The target was a TrbM/KikA/MpfK family conjugal transfer protein from the bacterium Arsenophonus. Its binding site spanned helices and neighbouring loops, combining a hydrophobic patch with several acidic side chains.

Target sequence: MRKTFLLLIITLFSGYSVAQNVDTDDPCTVFLCMAGKVRGENPSECAAPVKTFVNILKWKKGHIRWSKTIDARKVFLSGCAEADPVEISKIISKFGRMR

The binder was a 126-residue nanobody, with this starting sequence: QVQLVESGGGLVQAGGSLRLSCAASGRTPSIAAMGWFRQAPGKEREIVGAINLLRISTYYADSVRGRVTISRDYAQNTVYLQMNSLKPEDTAVYYCAARDIRTRGPDYDPDDFDYWGQGTQVTVSS

Computed backbone of the complex, before any changes:
């Protein structure tokens, strides 16, 4: 019982290590994944950060406002202080209207 | 949670070339920079060169500038150190290292690197 309980706690805590998935919303993590995507890379660990990027949407009356969506995506990536502004522009040029 | 595995070290004649490889695995979207450090017996660990994945830039120590090149294979999540015109004073253990996006610092300071490989010996004979 006690050992089985400890294993369940460790298993639940390991699953609860989803705290590292909070990093999937980090502007630098998203930037790294999108910069890789510009170069044709799409590793599985980038699926959630890429989803964070594509889920940045500005809506008005049920329609995506693409100019505002692109601006919001650029502002989000700019939240990564070290990120190269030229690389951000490349990401936005290629993927700024990606769904 | 990042693991780094070096390969490519060995014995080489002075004037020769080697290419070191560093394969990264784990949560690699958290790596802001990757670099190579070296340590000779009785000396401090020193930068050889680094690639910064956020700034899209490279850094090389003056002692190796013009003789080494860092490159990245995005498909295999691997960083290479190409070393040419090797000298006996290049003899050292070479370490791959990575800086996490949450650690701020210059790419030449080993104290700012969060993940380290086990090292690979490079020996340059005369």
């Amino acid at each position: 019982m006690r050992k089985t309980f400890l294993l369940l706690i460790i298993t639940l805590f390991s699953g609860y290590s989803v705290a590292q998935n909070v990093d999937t919303d980090d502007p630098c993590t998203v930037f790294l994944c999108m910069a890789g995507k510009v170069r044709g890379e799409n590793p599985s660990e980038c699926a959630a950060p890429v989803k964070t990027f594509v889920n940045i949407l500005k809506w008005k009356k049920g329609h995506i406002r693409w100019s505002k969506t692109i601006d919001a995506r650029k502002v989000f990536l700019s939240g990564c202080a070290e990120a190269d502004p030229v690389e951000i522009s490349k990401i936005i040029s290629k993927f700024g209207r990606m769904r | 949670q990042v693991q780094l595995v070096e390969s490519g070290g060995g014995l080489v004649q002075a004037g020769g070339s080697l290419r070191l490889s560093c394969a990264a695995s784990g949560r690699t979207p958290s790596i802001a920079a990757m670099g190579w450090f070296r340590q000779a017996p009785g000396k401090e660990r020193e930068i050889v060169g680094a690639i910064n994945l956020l700034r899209i830039s490279t850094y090389y120590a003056d002692s190796v500038r013009g003789r080494v090149t860092i490159s990245r294979d995005y498909a295999q999540n691997t960083v290479y150190l190409q070393m040419n015109s090797l000298k006996p004073e290049d003899t050292a253990v070479y370490y791959c290292a990575a800086r996490d996006i949450r650690t701020r610092g210059p790419d030449y300071d080993p104290d700012d690197f969060d993940y380290w490989g086990q090292g690979t010996q490079v020996t340059v004979s005369s």

Residues are numbered sequentially along each chain, not by an antibody scheme. All structures and binding effects here are model predictions, so experiments might tell a different story.

In the starting complex, L54 in the binder's CDR2 loop nestled among target residues C28, F31, L32, C80 and E82. Target E82 also formed a hydrogen bond with binder N52 and salt bridges with binder R55, R99 and R104. Elsewhere, P29 in CDR1 rested against target C33, E45 and C46, while framework residue Y74 met target R39 and E41. Each step mutated the current lead, meaning the best design so far, and was judged against it.

## Step 1: G105S

The mutation G105S, in the binder's CDR3, was predicted to weaken binding sharply. Neither glycine nor serine kept a steady contact with the target, so the contacts do not explain the result. Glycine can adopt backbone angles that are costly for other residues, and the loop may have needed that freedom. G105 stayed.

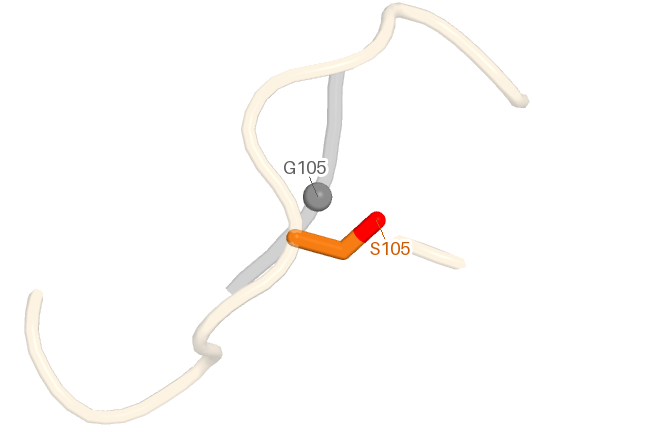
G105S, with the old residue in gray overlaid on the new pose and the new one in orange; target residues, blue in close-ups, are too distant to appear. In every panel, a dashed line is a polar contact in that particular model; the text counts only contacts that most of the models share.

## Step 2: R99Q and I101L

Two CDR3 mutations, R99Q and I101L, were together expected to hurt badly. Binder R99 had formed a salt bridge with target E82, and binder I101 had leaned on target C28, but the variant could not be placed reliably. Glutamine lacks arginine's positive charge, which suggests one cause, although leucine's different branching could also have mattered. Neither was kept.

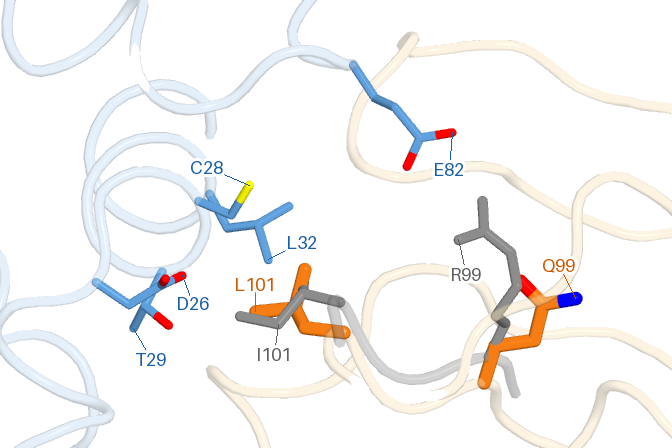
R99Q and I101L, shown with target D26, C28, T29, L32 and E82.

## Step 3: I56F

In CDR2, I56F was predicted to destabilize the complex. Isoleucine had lain against target D84 and E87. The larger phenylalanine kept E87, left D84 and reached target F31, A35 and R39, while binder Y74 gained a contact with target G36. Touching more of the target did not make a better design here, and the contacts offer no clear reason why. The current lead was unchanged.

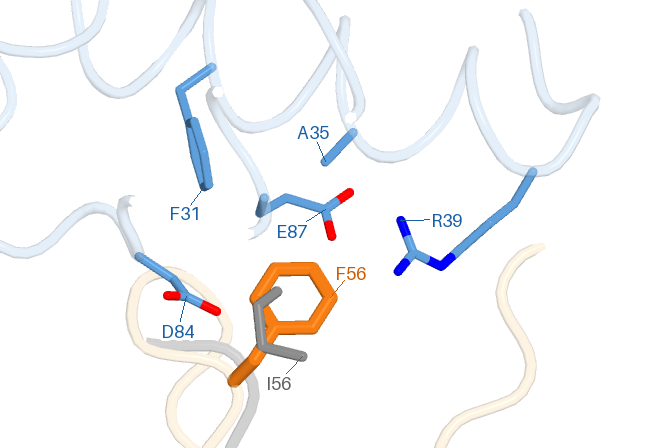
I56F beside target F31, A35, R39, D84 and E87.

## Step 4: R27N

A large loss of binding was predicted for R27N in CDR1, and it was dropped. Arginine had rested against target Q20, whereas the asparagine variant had no dependable placement. The shorter side chain may have lacked the reach, or losing a positive charge may have reduced attraction to an acidic site. That contact alone hardly explains so large an effect.

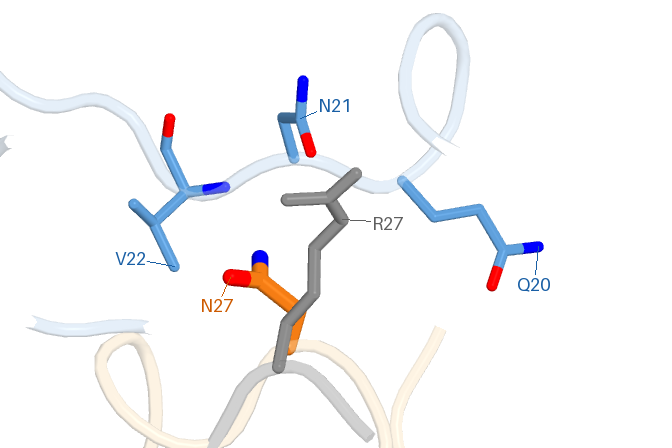
R27N with target Q20, N21 and V22.

## Step 5: L53F and I101T

Pairing L53F in CDR2 with I101T in CDR3 left predicted binding about the same. Binder position 53 only grazed target F31 and L32 with either side chain. Threonine at 101 preserved the contact with target C28 and added a hydrogen bond to target D26.

Elsewhere, binder S30 gained a hydrogen bond to target T29, but binder I56 lost target E87, and binder R72 came near the similarly positive target R39. These gains and losses may have cancelled, and the pair was not adopted.

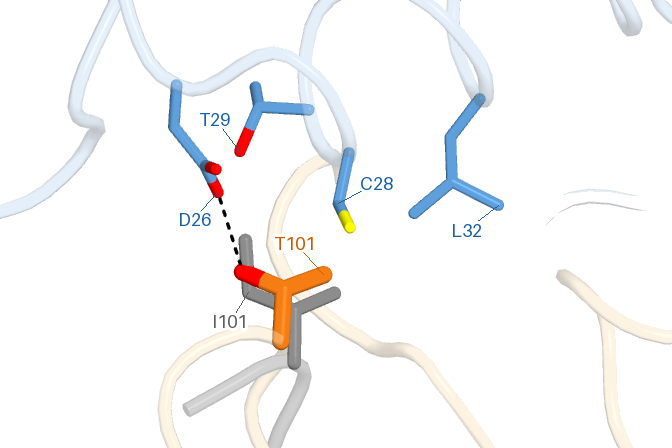
I101T among target D26, C28, T29 and L32.

## Step 6: P29N

The CDR1 mutation P29N was expected neither to help nor to hurt appreciably. Proline had sat against target C33, E45 and C46. Asparagine instead touched target T29 and E45 and formed a hydrogen bond to the E45 backbone. The polar interaction seems to have compensated for the lost packing against the cysteines without improving on it. The current lead kept its proline.

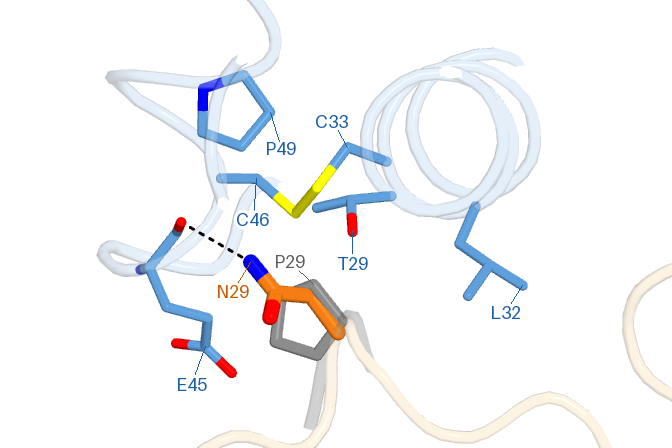
P29N near target T29, L32, C33, E45, C46 and P49.

## Step 7: L54H

L54H, in CDR2, was predicted to destabilize the complex severely. Leucine had fitted among target C28, F31, L32, C80 and E82, with its backbone hydrogen-bonded to that of target D84. With histidine, no trustworthy binding arrangement emerged. A flat, polar ring probably suited this largely nonpolar pocket poorly, since burying its nitrogens is costly without partners for them. Leucine remained.

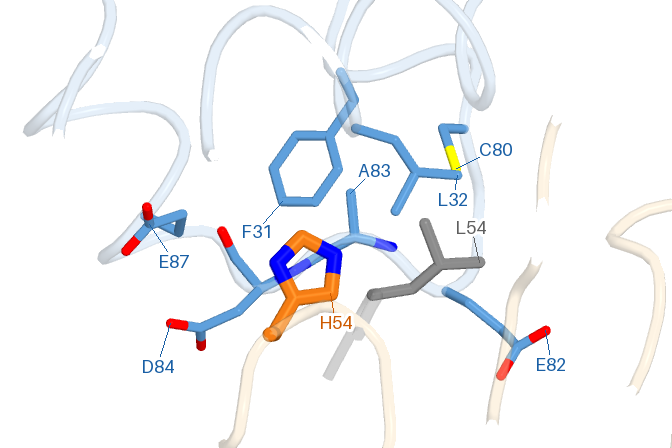
L54H overlaid on the earlier pose, with target F31, L32, C80, E82, D84 and their neighbours.

## Step 8: L54F

At the same binder position, L54F was predicted to weaken binding greatly and was also discarded. Phenylalanine still touched target C28, F31, L32, C80 and E82, but the binder shifted and lost its backbone hydrogen bond to target D84. Target E82 also lost its hydrogen bond to binder N52 and its salt bridges to binder R55 and R99. Being hydrophobic was apparently not enough: the bulkier ring seems to have pushed the surrounding polar contacts out of alignment.

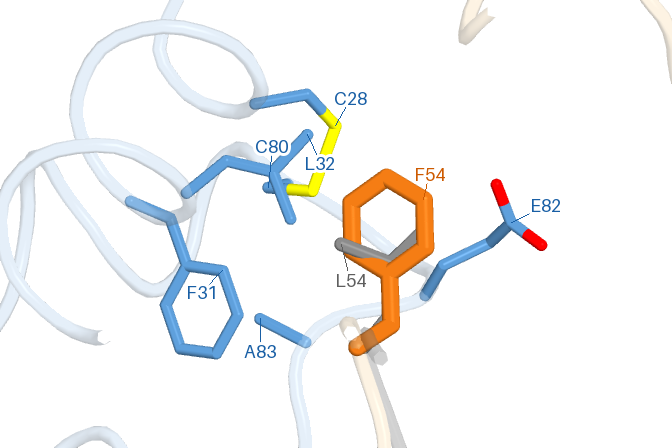
L54F amid target C28, F31, L32, C80, E82 and A83.

## Step 9: P29D and R55K

Combining P29D in CDR1 with R55K in CDR2 was expected to hurt a great deal. The proline had contacted target C33, E45 and C46, and the arginine had paired with target E82. The variant's position was too uncertain to assign new contacts. Aspartate may have been repelled by E45, while lysine, though still positive, cannot reproduce arginine's hydrogen-bonding geometry. Their effects could not be separated, and both were set aside.

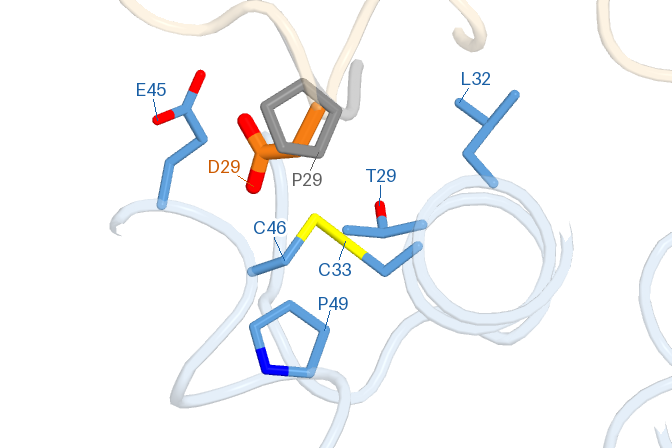
P29D with target T29, L32, C33, E45, C46 and P49.

## Step 10: L54I and I101L

The mutations L54I in CDR2 and I101L in CDR3 were predicted to destabilize the complex heavily. Binder L54 had filled the pocket by target F31 and L32, and both original residues had touched target C28. Afterwards, the binder found no convincing position. Leucine and isoleucine differ only in where they branch, so shape is the likely issue, though either mutation could have been responsible. Neither went forward.

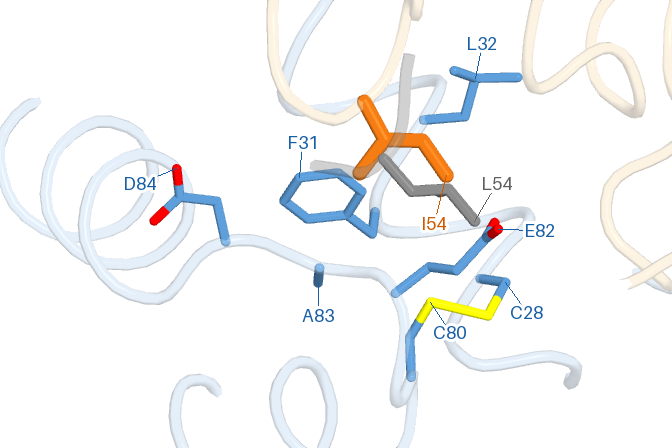
L54I alongside target C28, F31, L32, C80, E82, A83 and D84.

## Step 11: P106G

P106G, in CDR3, was predicted to strengthen binding, and the variant became the current lead. Neither residue made a lasting contact with the target, so direct interactions do not account for the gain. Proline restricts the backbone and glycine frees it, which may have let the loop settle more comfortably.

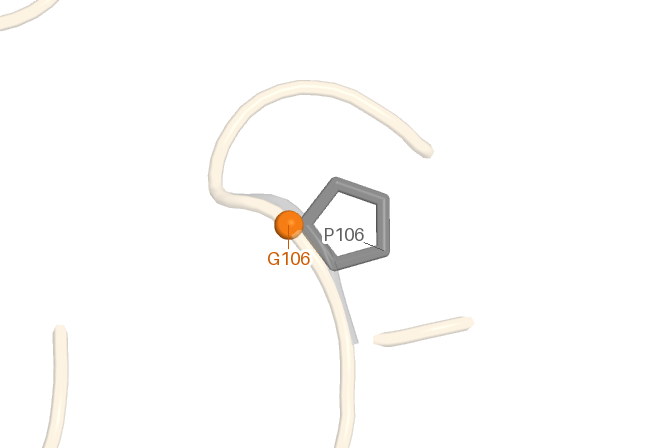
P106G, with no target residue near enough to be drawn.

## Step 12: L53F and I101V

With L53F in CDR2 and I101V in CDR3, the complex was predicted to be about as stable as before. Binder position 53 again just brushed target F31 and L32, and valine maintained isoleucine's contact with target C28. Valine, threonine and isoleucine all branch at the first side-chain carbon, so together with step 5 this suggests that position 101 accepted that shape. The current lead stood.

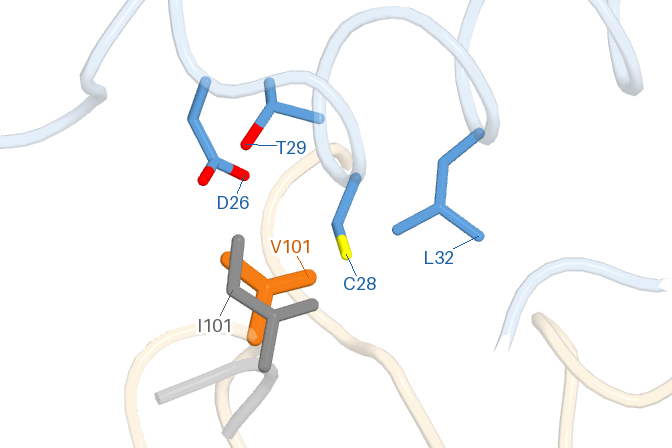
I101V next to target D26, C28, T29 and L32.

## Step 13: R55V and R104L

Introducing R55V in CDR2 and R104L in CDR3 was predicted to weaken binding drastically. In the current lead, binder R55 lay against target E82 and formed a salt bridge with it, while binder R104 by now only skimmed target A81. The variant gave no reliable picture of the complex. Losing the R55 bridge is a plausible cause, but two positive charges disappeared at once, so the blame cannot be assigned. Both arginines stayed.

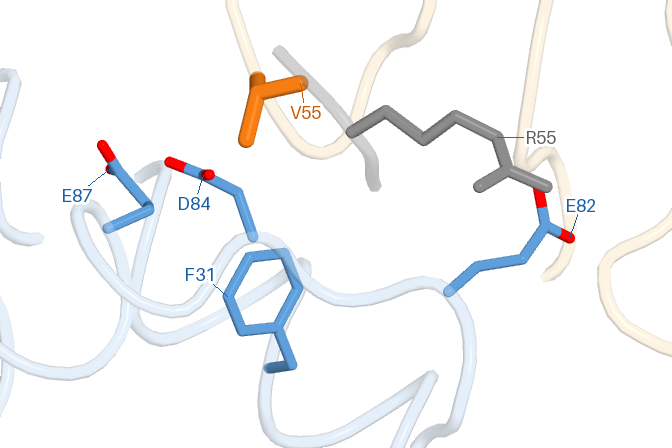
R55V superimposed on the earlier pose, with target F31, E82, D84 and E87.

## Step 14: R55F and R99L

R55F in CDR2, together with R99L in CDR3, was expected to hurt severely. Both arginines had formed salt bridges with target E82, and without them it was unclear where the binder would sit. Hydrophobic replacements cannot balance a carboxylate's charge, which probably made covering E82 unfavorable. The pair was rejected.

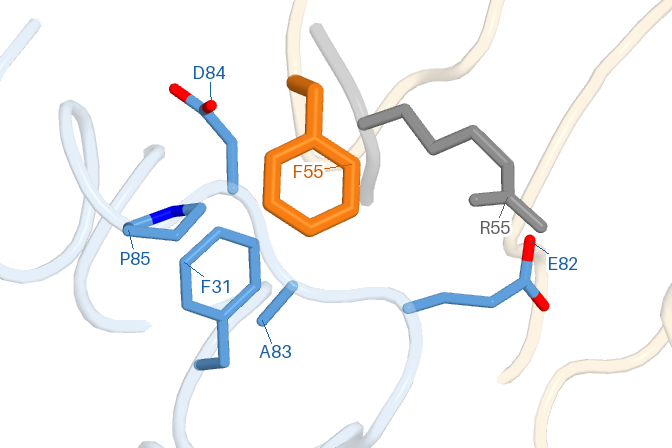
R55F laid over the earlier pose, with target F31, E82, A83, D84 and P85.

## Step 15: S30R and I56F

Together, S30R in CDR1 and I56F in CDR2 were predicted to stabilize the complex, and both joined P106G in the current lead. Serine had grazed target L32, and arginine made similarly light contact with target D23, T29 and L32. Phenylalanine gave up target D84, kept E87 and gained F31 and R39, whose aromatic and positive groups can both suit a ring.

Binder R102 also gained a salt bridge to target D23, although binder D107 came close to the like-charged target E82. I56F alone had been expected to hurt in step 3, so its effect may have depended on S30R or P106G. S30R was never tried alone, and the credit belongs to the pair.

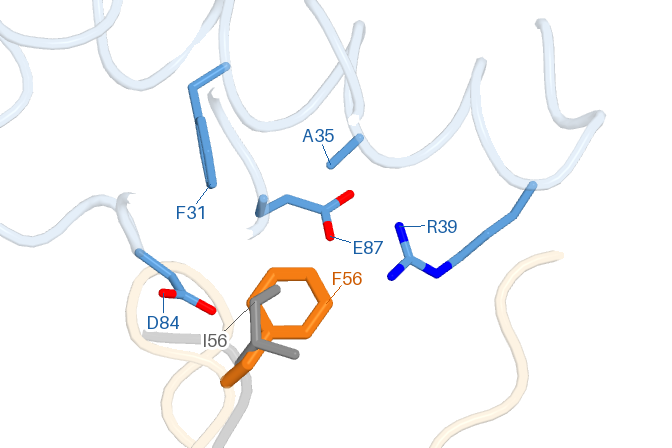
I56F with target F31, A35, R39, D84 and E87.

## Step 16: P29Y and R55N

Much weaker binding was predicted for P29Y in CDR1 combined with R55N in CDR2. Tyrosine retained proline's contacts with target C33, E45 and C46, but merely leaned on target T29, where the current lead had a backbone hydrogen bond. Asparagine replaced arginine's packing and salt bridge at target E82 with a hydrogen bond to that residue's backbone.

Binder L54 also lost target C28, and binder F56 lost target F31 and R39. The added bulk, the missing charge or both may have loosened CDR2, and neither mutation was kept.

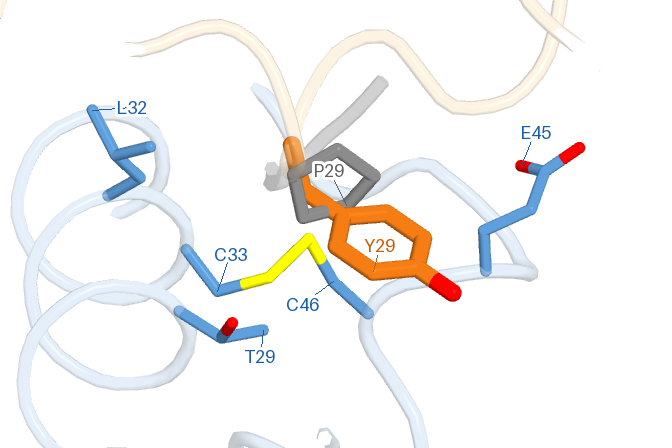
P29Y beside target T29, L32, C33, E45 and C46.

## The resulting design

The best design carried S30R, I56F and P106G, and was predicted to bind more strongly than the starting nanobody, with a confidently modelled interface.

Final sequence: QVQLVESGGGLVQAGGSLRLSCAASGRTPRIAAMGWFRQAPGKEREIVGAINLLRFSTYYADSVRGRVTISRDYAQNTVYLQMNSLKPEDTAVYYCAARDIRTRGGDYDPDDFDYWGQGTQVTVSS

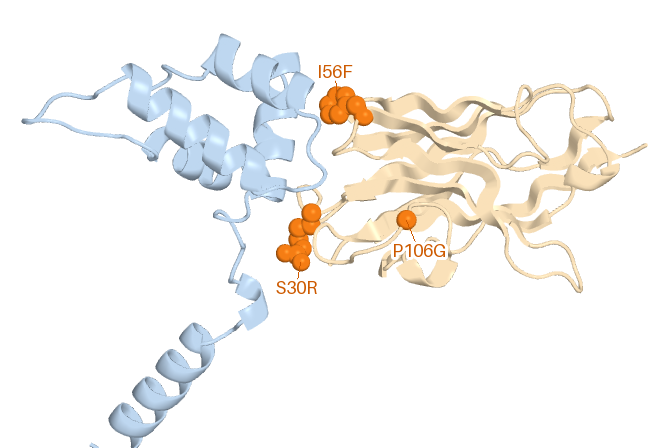
The whole final complex, with the target in pale blue, the binder in pale orange and the side chains that differ from the start as orange spheres.

## What this target wants

The predictions favored a closely fitting hydrophobic anchor beside a polar network. Leucine at binder position 54 supplied the anchor against target C28, F31, L32 and C80, along with a backbone hydrogen bond to target D84. Binder N52, R55 and R99 surrounded target E82, and every variant that replaced either arginine fared far worse, though each carried a second mutation.

Around that core, binder position 29 accepted proline or asparagine, position 101 accepted isoleucine, valine or threonine, and Y74 lay against target R39 and E41. Binder R30 and F56 were favored as a pair, accompanied by a salt bridge from binder R102 to target D23. Glycine was preferred at binder positions 105 and 106, despite making no steady target contact.

The predictions argued against histidine or phenylalanine at binder position 54, asparagine at 27, and giving up the arginines that faced target E82. Even conservative swaps called for caution near this core, where shape seemed to matter alongside charge and hydrophobicity.